The starting design is an 84-residue minibinder that sets two helices and the edge of a strand against the copper chaperone PCu(A)C from Gammaproteobacteria.

Target sequence: MRPFLLVISLLFSAYSVAAESSIAVKEVYARATPPNAPTSAIFLSLHNRGDQDISLVAAATPAAGRVELHTMLMDGDVMKMRQVKEIKVAANTMVELKPGGLHLMLFDLQIPFKEGEELQLTLDFSDGSQQQLQVPINKVMHKMKHHH

Starting binder: ESEEELEERALKAIKKELVDMFAETYIKNGKLILKTENGGTVTIYFKNGKIKVETDNVSEKMLENVKYLIEEGLEEFKEELEEQ

Here is the predicted structure of the unmutated complex.
Amino acid sequence: MRPFLLVISLLFSAYSVAAESSIAVKEVYARATPPNAPTSAIFLSLHNRGDQDISLVAAATPAAGRVELHTMLMDGDVMKMRQVKEIKVAANTMVELKPGGLHLMLFDLQIPFKEGEELQLTLDFSDGSQQQLQVPINKVMHKMKHHH
Amino acid sequence: ESEEELEERALKAIKKELVDMFAETYIKNGKLILKTENGGTVTIYFKNGKIKVETDNVSEKMLENVKYLIEEGLEEFKEELEEQ
């Protein structure tokens, strides 16, 4: 058979094996808590480098009994938390999960969330992909530090 | 800047630390009000230059969390004043 078929097979194999998730998770951290806190939150950025819309549909960690996807809504002067089923990230865009906005809400904490420690986080996406992250525990960050 | 304006800004800094813990959050009449899903309420305000925390139907664990986060918010506010 001709060498043309070998080249096509190699290219398909390379693309299949080297394919990476189109979602990059950046700037992830968990909110530090005092001892015995019942809840905490995780903040992060989702960067969709692909050409398809992808949603975050679930999250889990051994450090909490339950994780929910939450948003903040304004109703007059009142900020209200509401659970959502997904966080959509349109193709070639990014979405921030930040204090006072979209966030991962953690209930029934299984460990103290001490600054300087880490926890494991698993994220499930609508395309069936999954990411596992080690998440540092920090004080809430309202502004990124500027690098010199 | 008046004392009332500084206290309002301090309450807003505290609010940023607490908003993700409560079902409802607002500032009204110089008081930061936070409500739980279960009908609990935390009210935070200044009296004679001192911060006051009042609770109704919230656990001691929640009150401890609130006090911790008030200190975080006040520290953030002090940093903001230094940058002005």

All structures and binding effects here are computed, not measured.

The binder's first strand pairs with a target strand, Ala23 and Thr25 making backbone hydrogen bonds to target Met81 and Met79. On its first helix, Asp20 lies against target Phe43 and Pro99, and Met21 against target Arg31. Its second helix brings Asn65 and Tyr68 to the target loop around Pro34. Each variant mutates the best binder so far, the incumbent, and is compared with it.

Leu69 to Glu, on the second helix, is predicted to be an affinity-neutral change. The leucine only grazes target Arg31, whereas the glutamate forms a salt bridge with it. The pairing may simply repay the cost of taking water from both charges. The starting design stays.

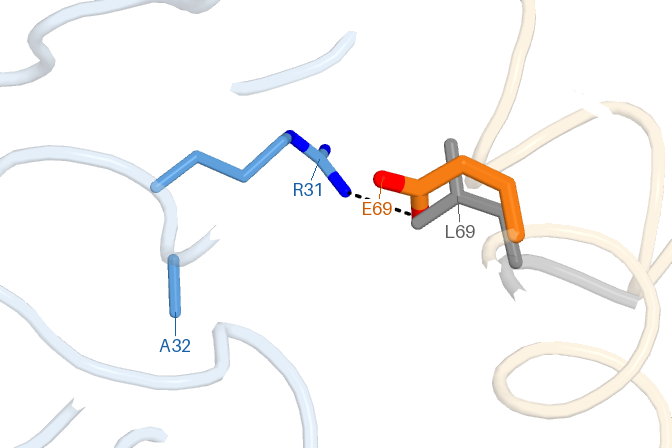
Binder Leu69 to Glu beside target Arg31 and Ala32, with the old side chain gray, the new one orange and target residues blue. Throughout, dashed lines are the polar contacts of just the one model drawn; only those that persist from model to model count as bonds in the text.

Changing Phe22 to Leu and Thr25 to Trp greatly decreases predicted affinity. Binder Phe22, in a loop, has only slight contact with target Met81, while Thr25 pairs with target Met79. The variant cannot be placed reliably, so there are no new contacts to read. Either mutation might disturb the support for the pairing strand.

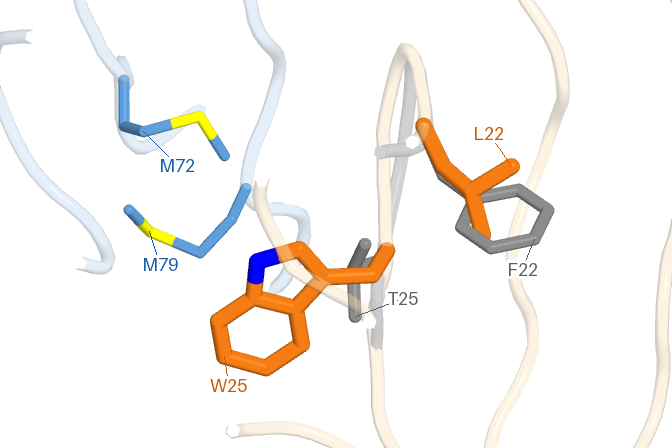
Binder Thr25 to Trp and Phe22 to Leu, with target Met72 and Met79.

Should the binder carry Met21 to Phe and Asn65 to Glu, its affinity is expected to rise. The ring keeps methionine's contact with target Arg31 and also reaches Thr39, Ser40 and Met105. The glutamate exchanges target Pro34 for Pro38, stays on Ala37, and hydrogen-bonds to the backbone and side chain of Thr39. Fuller packing and new hydrogen bonds could both contribute, although binder Glu72 loses its salt bridge to target Lys139. This double mutant becomes the incumbent.

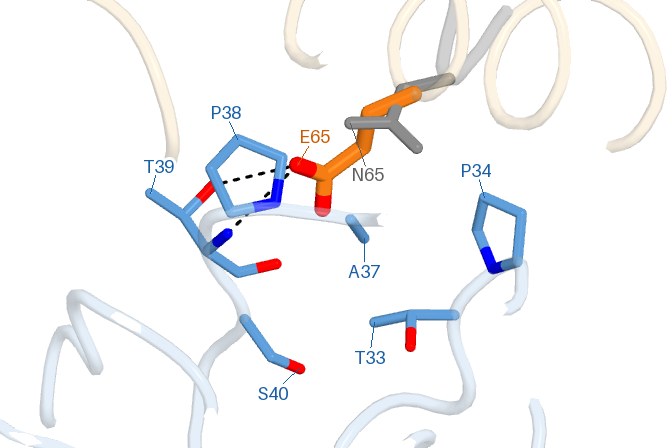
Binder Asn65 to Glu among target Pro34, Ala37, Pro38 and Thr39.

For the Leu69 to Tyr variant, modelled affinity stays level with the incumbent's. Tyrosine rests on target Arg31, as the leucine now does, and adds a hydrogen bond to the backbone of target Ala32. Binder Glu65 meanwhile loses its bond to the target Thr39 backbone, perhaps cancelling the gain. Leucine is kept.

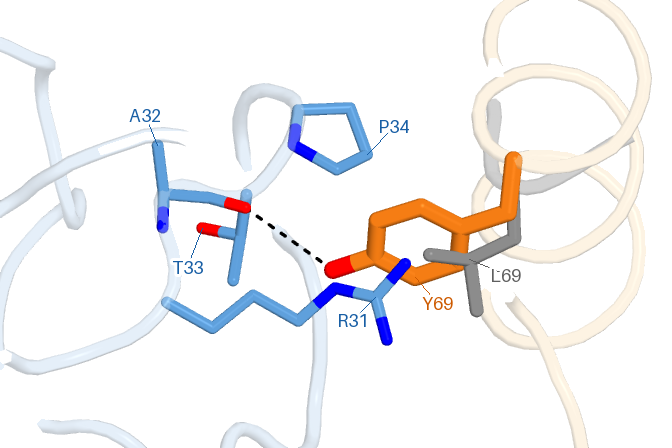
Binder Leu69 to Tyr alongside target Arg31 through Pro34.

Versus the incumbent, Asp20 to Glu with Glu65 to Asp is predicted to bind far worse. In the incumbent, Asp20 fits against target Phe43, Pro99 and His103, bonds to the Gly100 backbone, and uses its own backbone to bond to His103. The longer glutamate bridges to target Arg31 but leaves Pro99 and His103. The shorter Asp65 abandons target Thr39 for bonds to Asn36 and Ala37. Both charges are conserved, which points to geometry as the trouble.

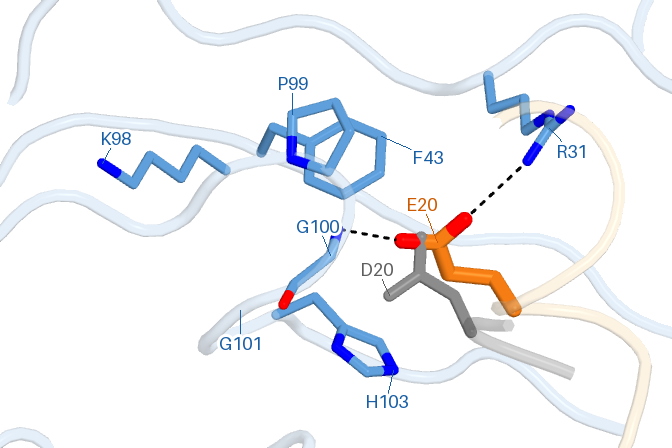
Binder Asp20 to Glu, with target Arg31, Phe43, Pro99, Gly100 and His103.

Glu80 to Lys is computed to be neutral for affinity. This second-helix glutamate merely brushes target Lys143, and the lysine finds no lasting partner. The position seems too peripheral for even a charge reversal to matter, and the incumbent stands.

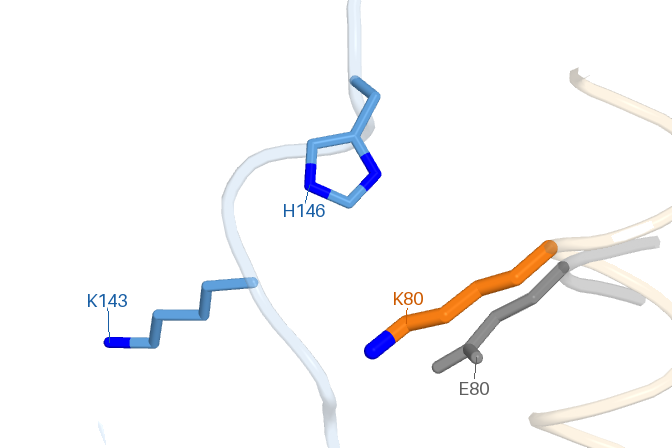
Binder Glu80 to Lys, with target Lys143 and His146.

Together, Ala23 to Asp and Glu65 to Asn decrease predicted affinity. Binder Asp23 preserves the pairing with target Met81 and adds a salt bridge to Arg82. The restored Asn65, however, only skims the target loop and has no bonds to Thr39. That loss is a plausible cause, though aspartate is also a poor strand former.

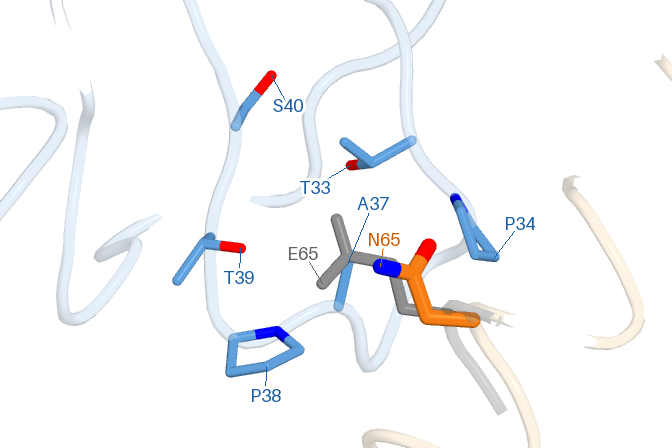
Binder Glu65 to Asn near target Pro34, Ala37, Pro38 and Thr39.

With Asp20 to His and Glu72 to Tyr, affinity is expected to fall steeply. Histidine keeps most of the aspartate's contacts but lacks its charge and the bond to target His103. On the second helix, Glu72 has been pairing with target Arg31, while the tyrosine lies against target Val140 and Lys143. Losing either carboxylate could account for the drop.

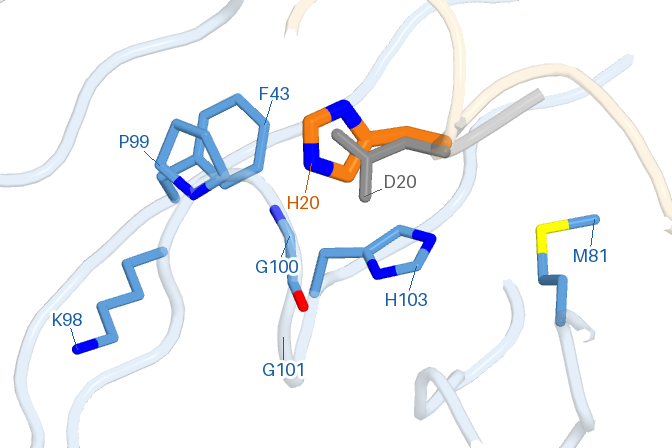
Binder Asp20 to His amid target Phe43, Pro99, Gly100 and His103.

For Asp20 to Met with Glu83 to Val, computed affinity falls far below the incumbent's. Methionine touches target Arg31 and Phe43 but makes neither hydrogen bond, to Gly100 or to His103. Valine, near the binder's end, gives up a salt bridge to target Lys143, and binder Glu65 also lets go of target Thr39. Nonpolar contact apparently cannot replace these polar ties.

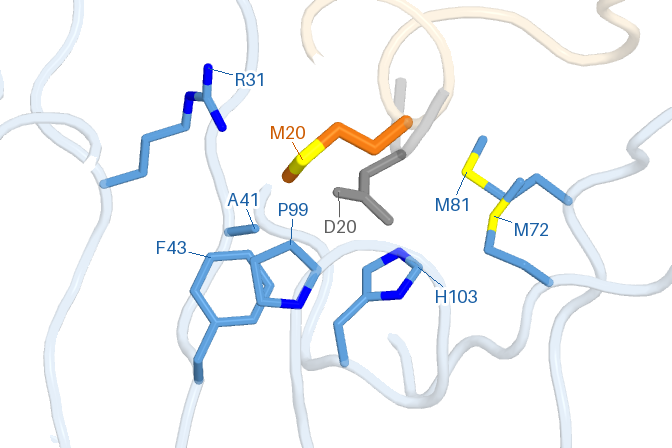
Binder Asp20 to Met, with target Arg31, Phe43, Pro99 and His103.

Against the incumbent, Ala23 to Phe is predicted to bind about equally well. Both residues pair with target Met81 through the backbone, and the ring adds no contact, which probably explains the indifference to size. Alanine stays.

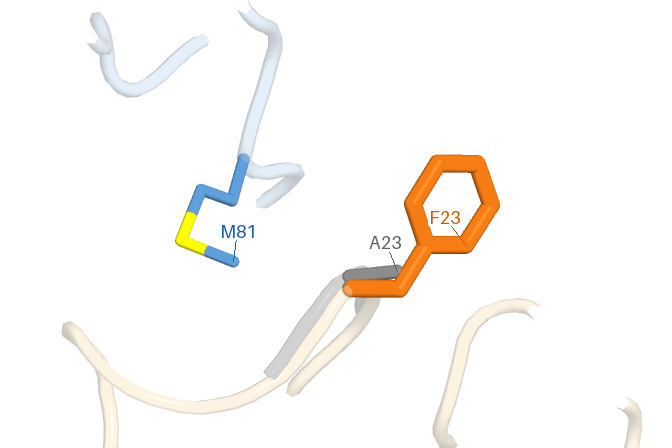
Binder Ala23 to Phe beside target Met81.

Asp20 to Ala with Glu24 to Ala is a strongly affinity-reducing change in the prediction. It trims away both the carboxylate near target Gly100 and the strand side chain that lies across target Val78 and Lys80. No trustworthy bound arrangement emerges, and the damage cannot be divided between the mutations.

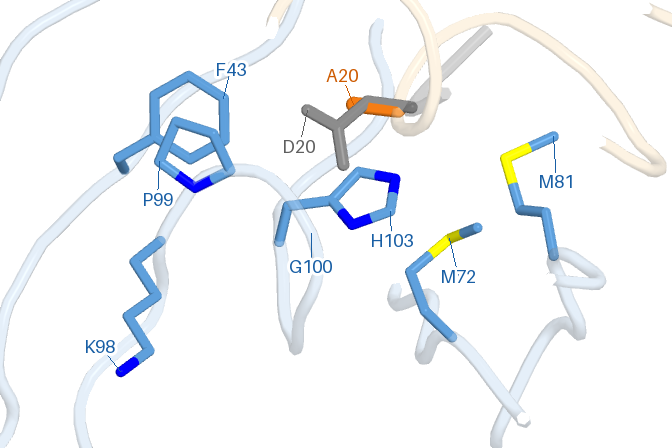
Binder Asp20 to Ala, with target Phe43, Pro99, Gly100 and His103.

Changing Val19 to Ser and Met62 to Tyr sharply decreases modelled affinity. The first-helix valine touches target Met72 and Met79, whereas serine keeps only Met79. Tyrosine sits on target Pro38, as the methionine does, and binder Phe21 trades target Thr39 for Ala41. A small polar group probably suits the target's methionines poorly, but the bulkier tyrosine may share the blame.

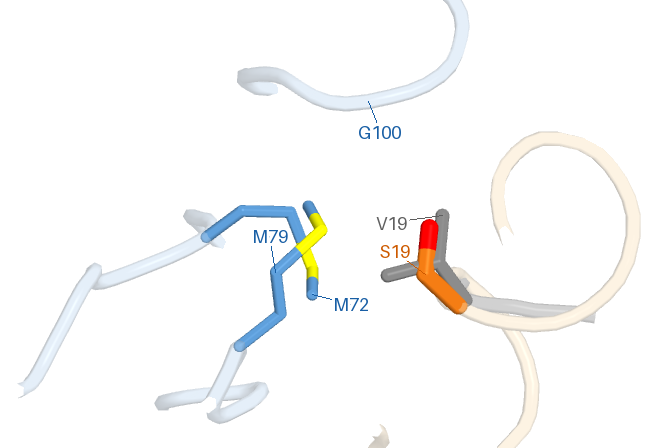
Binder Val19 to Ser near target Met72, Met79 and Gly100.

Should the binder carry Phe21 to Met and Ala23 to Pro, its predicted affinity falls. Methionine retains only target Arg31 of the ring's partners, and binder Glu65 loses much of its hold on the target loop. Proline still bonds to target Met81, presumably through its carbonyl. The result fits a useful role for Phe21, though proline could also strain the strand.

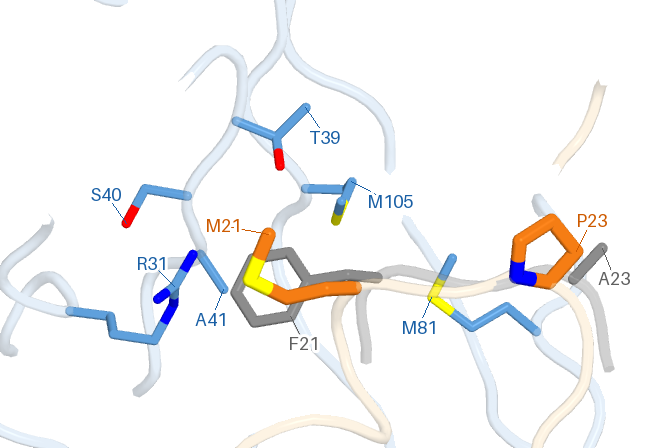
Binder Phe21 to Met and Ala23 to Pro, with target Arg31, Thr39, Ser40, Met81 and Met105.

For Asp20 to Gln with Glu24 to Tyr, expected affinity drops far below the incumbent's. A longer, neutral amide replaces the aspartate by target Gly100, and a ring replaces the glutamate over target Val78 and Lys80. The resulting complex is too uncertain for its contacts to explain the loss.

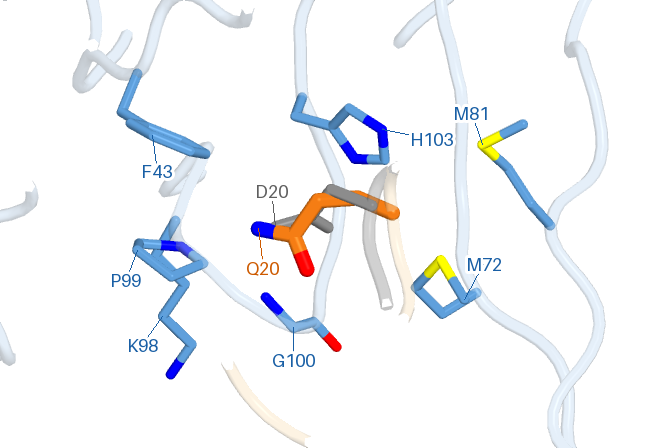
Binder Asp20 to Gln, with target Phe43, Pro99, Gly100 and His103.

Compared with the incumbent, Phe22 to Trp with Leu69 to Gln is modelled to bind far worse. Tryptophan, like phenylalanine, hardly reaches target Met81, and glutamine loosens the leucine's contact with target Arg31. That arginine gains a salt bridge to binder Glu65 but loses its salt bridge and hydrogen bond with binder Glu17. The larger ring may be unsettling the binder's own packing, though its effect is not isolated.

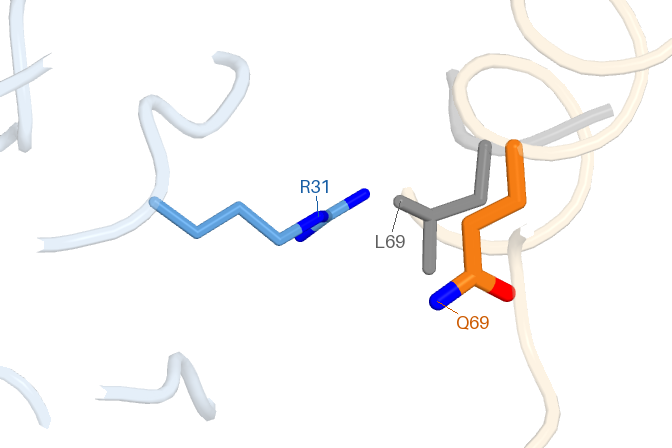
Binder Leu69 to Gln beside target Arg31.

Glu76 to Tyr comes out affinity-neutral in the computation. The second-helix glutamate only glances off target His142 and Lys143, while tyrosine settles against His142. Contact with this possibly mobile end of the target seems to be worth little, and the mutation is not kept.

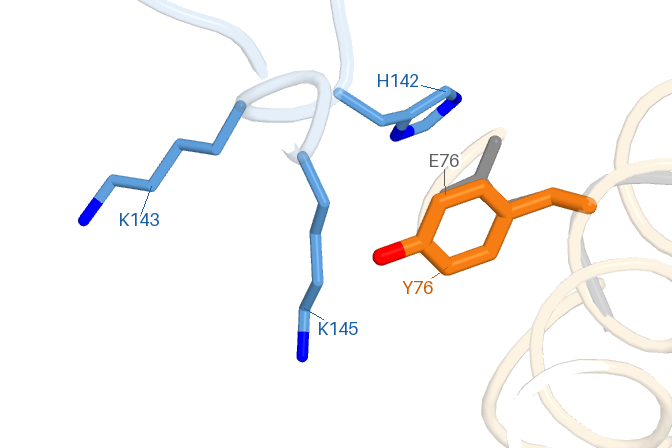
Binder Glu76 to Tyr near target His142, Lys143 and Lys145.

One position earlier, Glu75 to Gln does not appreciably alter predicted affinity. The salt bridge to target Lys139 disappears and nothing steady replaces it, suggesting that this ion pair contributes little. The incumbent is unchanged.

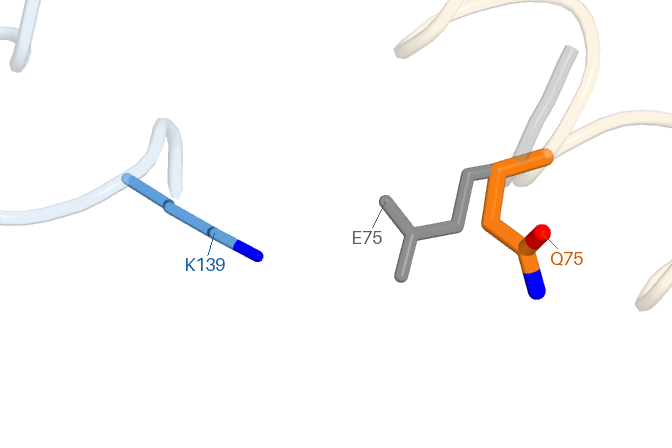
Binder Glu75 to Gln, with target Lys139.

If the binder carries Glu65 to Leu, its affinity is predicted to rise. Leucine gives up the hydrogen bonds to target Thr39 and the contacts with Ala37 and Pro38, nestling instead against Thr33 and Pro34, while binder Met62 now touches target Thr39. A nonpolar side chain probably covers this loop without the cost of stripping water from a carboxylate. The mutation is carried forward.

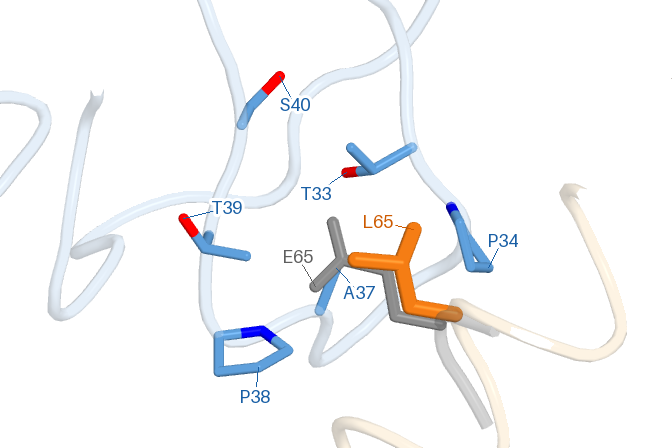
Binder Glu65 to Leu among target Thr33, Pro34, Ala37, Pro38 and Thr39.

The best design overall therefore differs from the start by Met21 to Phe and Asn65 to Leu, the latter reached by way of glutamate. It is predicted to bind far better than the starting design, with a confidently modelled interface.

Final binder: ESEEELEERALKAIKKELVDFFAETYIKNGKLILKTENGGTVTIYFKNGKIKVETDNVSEKMLELVKYLIEEGLEEFKEELEEQ

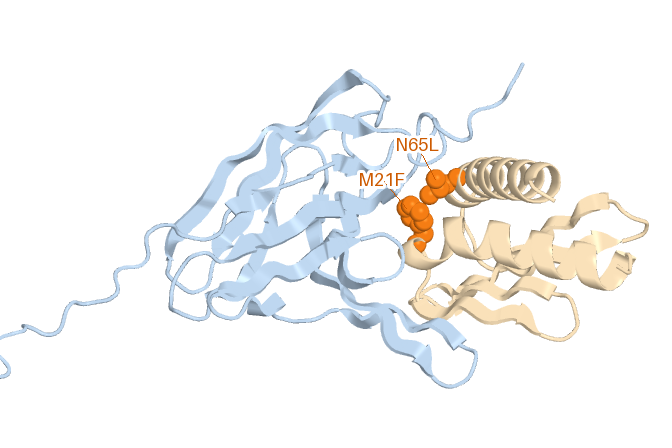
The final complex, with the target pale blue, the binder pale orange, and the changed side chains, Phe21 and Leu65, as orange spheres.

The predictions favor a binder that pairs its strand with target Met79 and Met81 through the backbone at positions 25 and 23, with Glu24 and Tyr26 lying over target Val78. Position 23 accepts alanine or phenylalanine. At binder position 20 they favor a short carboxylate, aspartate, fitted among target Phe43, Pro99, Gly100 and His103. Every replacement, even glutamate, fares far worse, although each comes with a second mutation. They also favor leucine at position 65 against target Thr33 and Pro34 and, on less direct evidence, an aromatic ring at position 21 against target Arg31, Thr39 and Ser40.

The acidic binder residues Glu17 and Glu72, which pair with target Arg31, look worth preserving. So do Val19, Phe22, Thr25 and Met62: a polar residue at 19, a resized one at 22, and large rings at 25 or 62 all appear in double mutants with large predicted losses. Extra polar bonds from binder position 69 bring no predicted gain, nor do the mutations tried at 75, 76 and 80, facing the target's C-terminal end.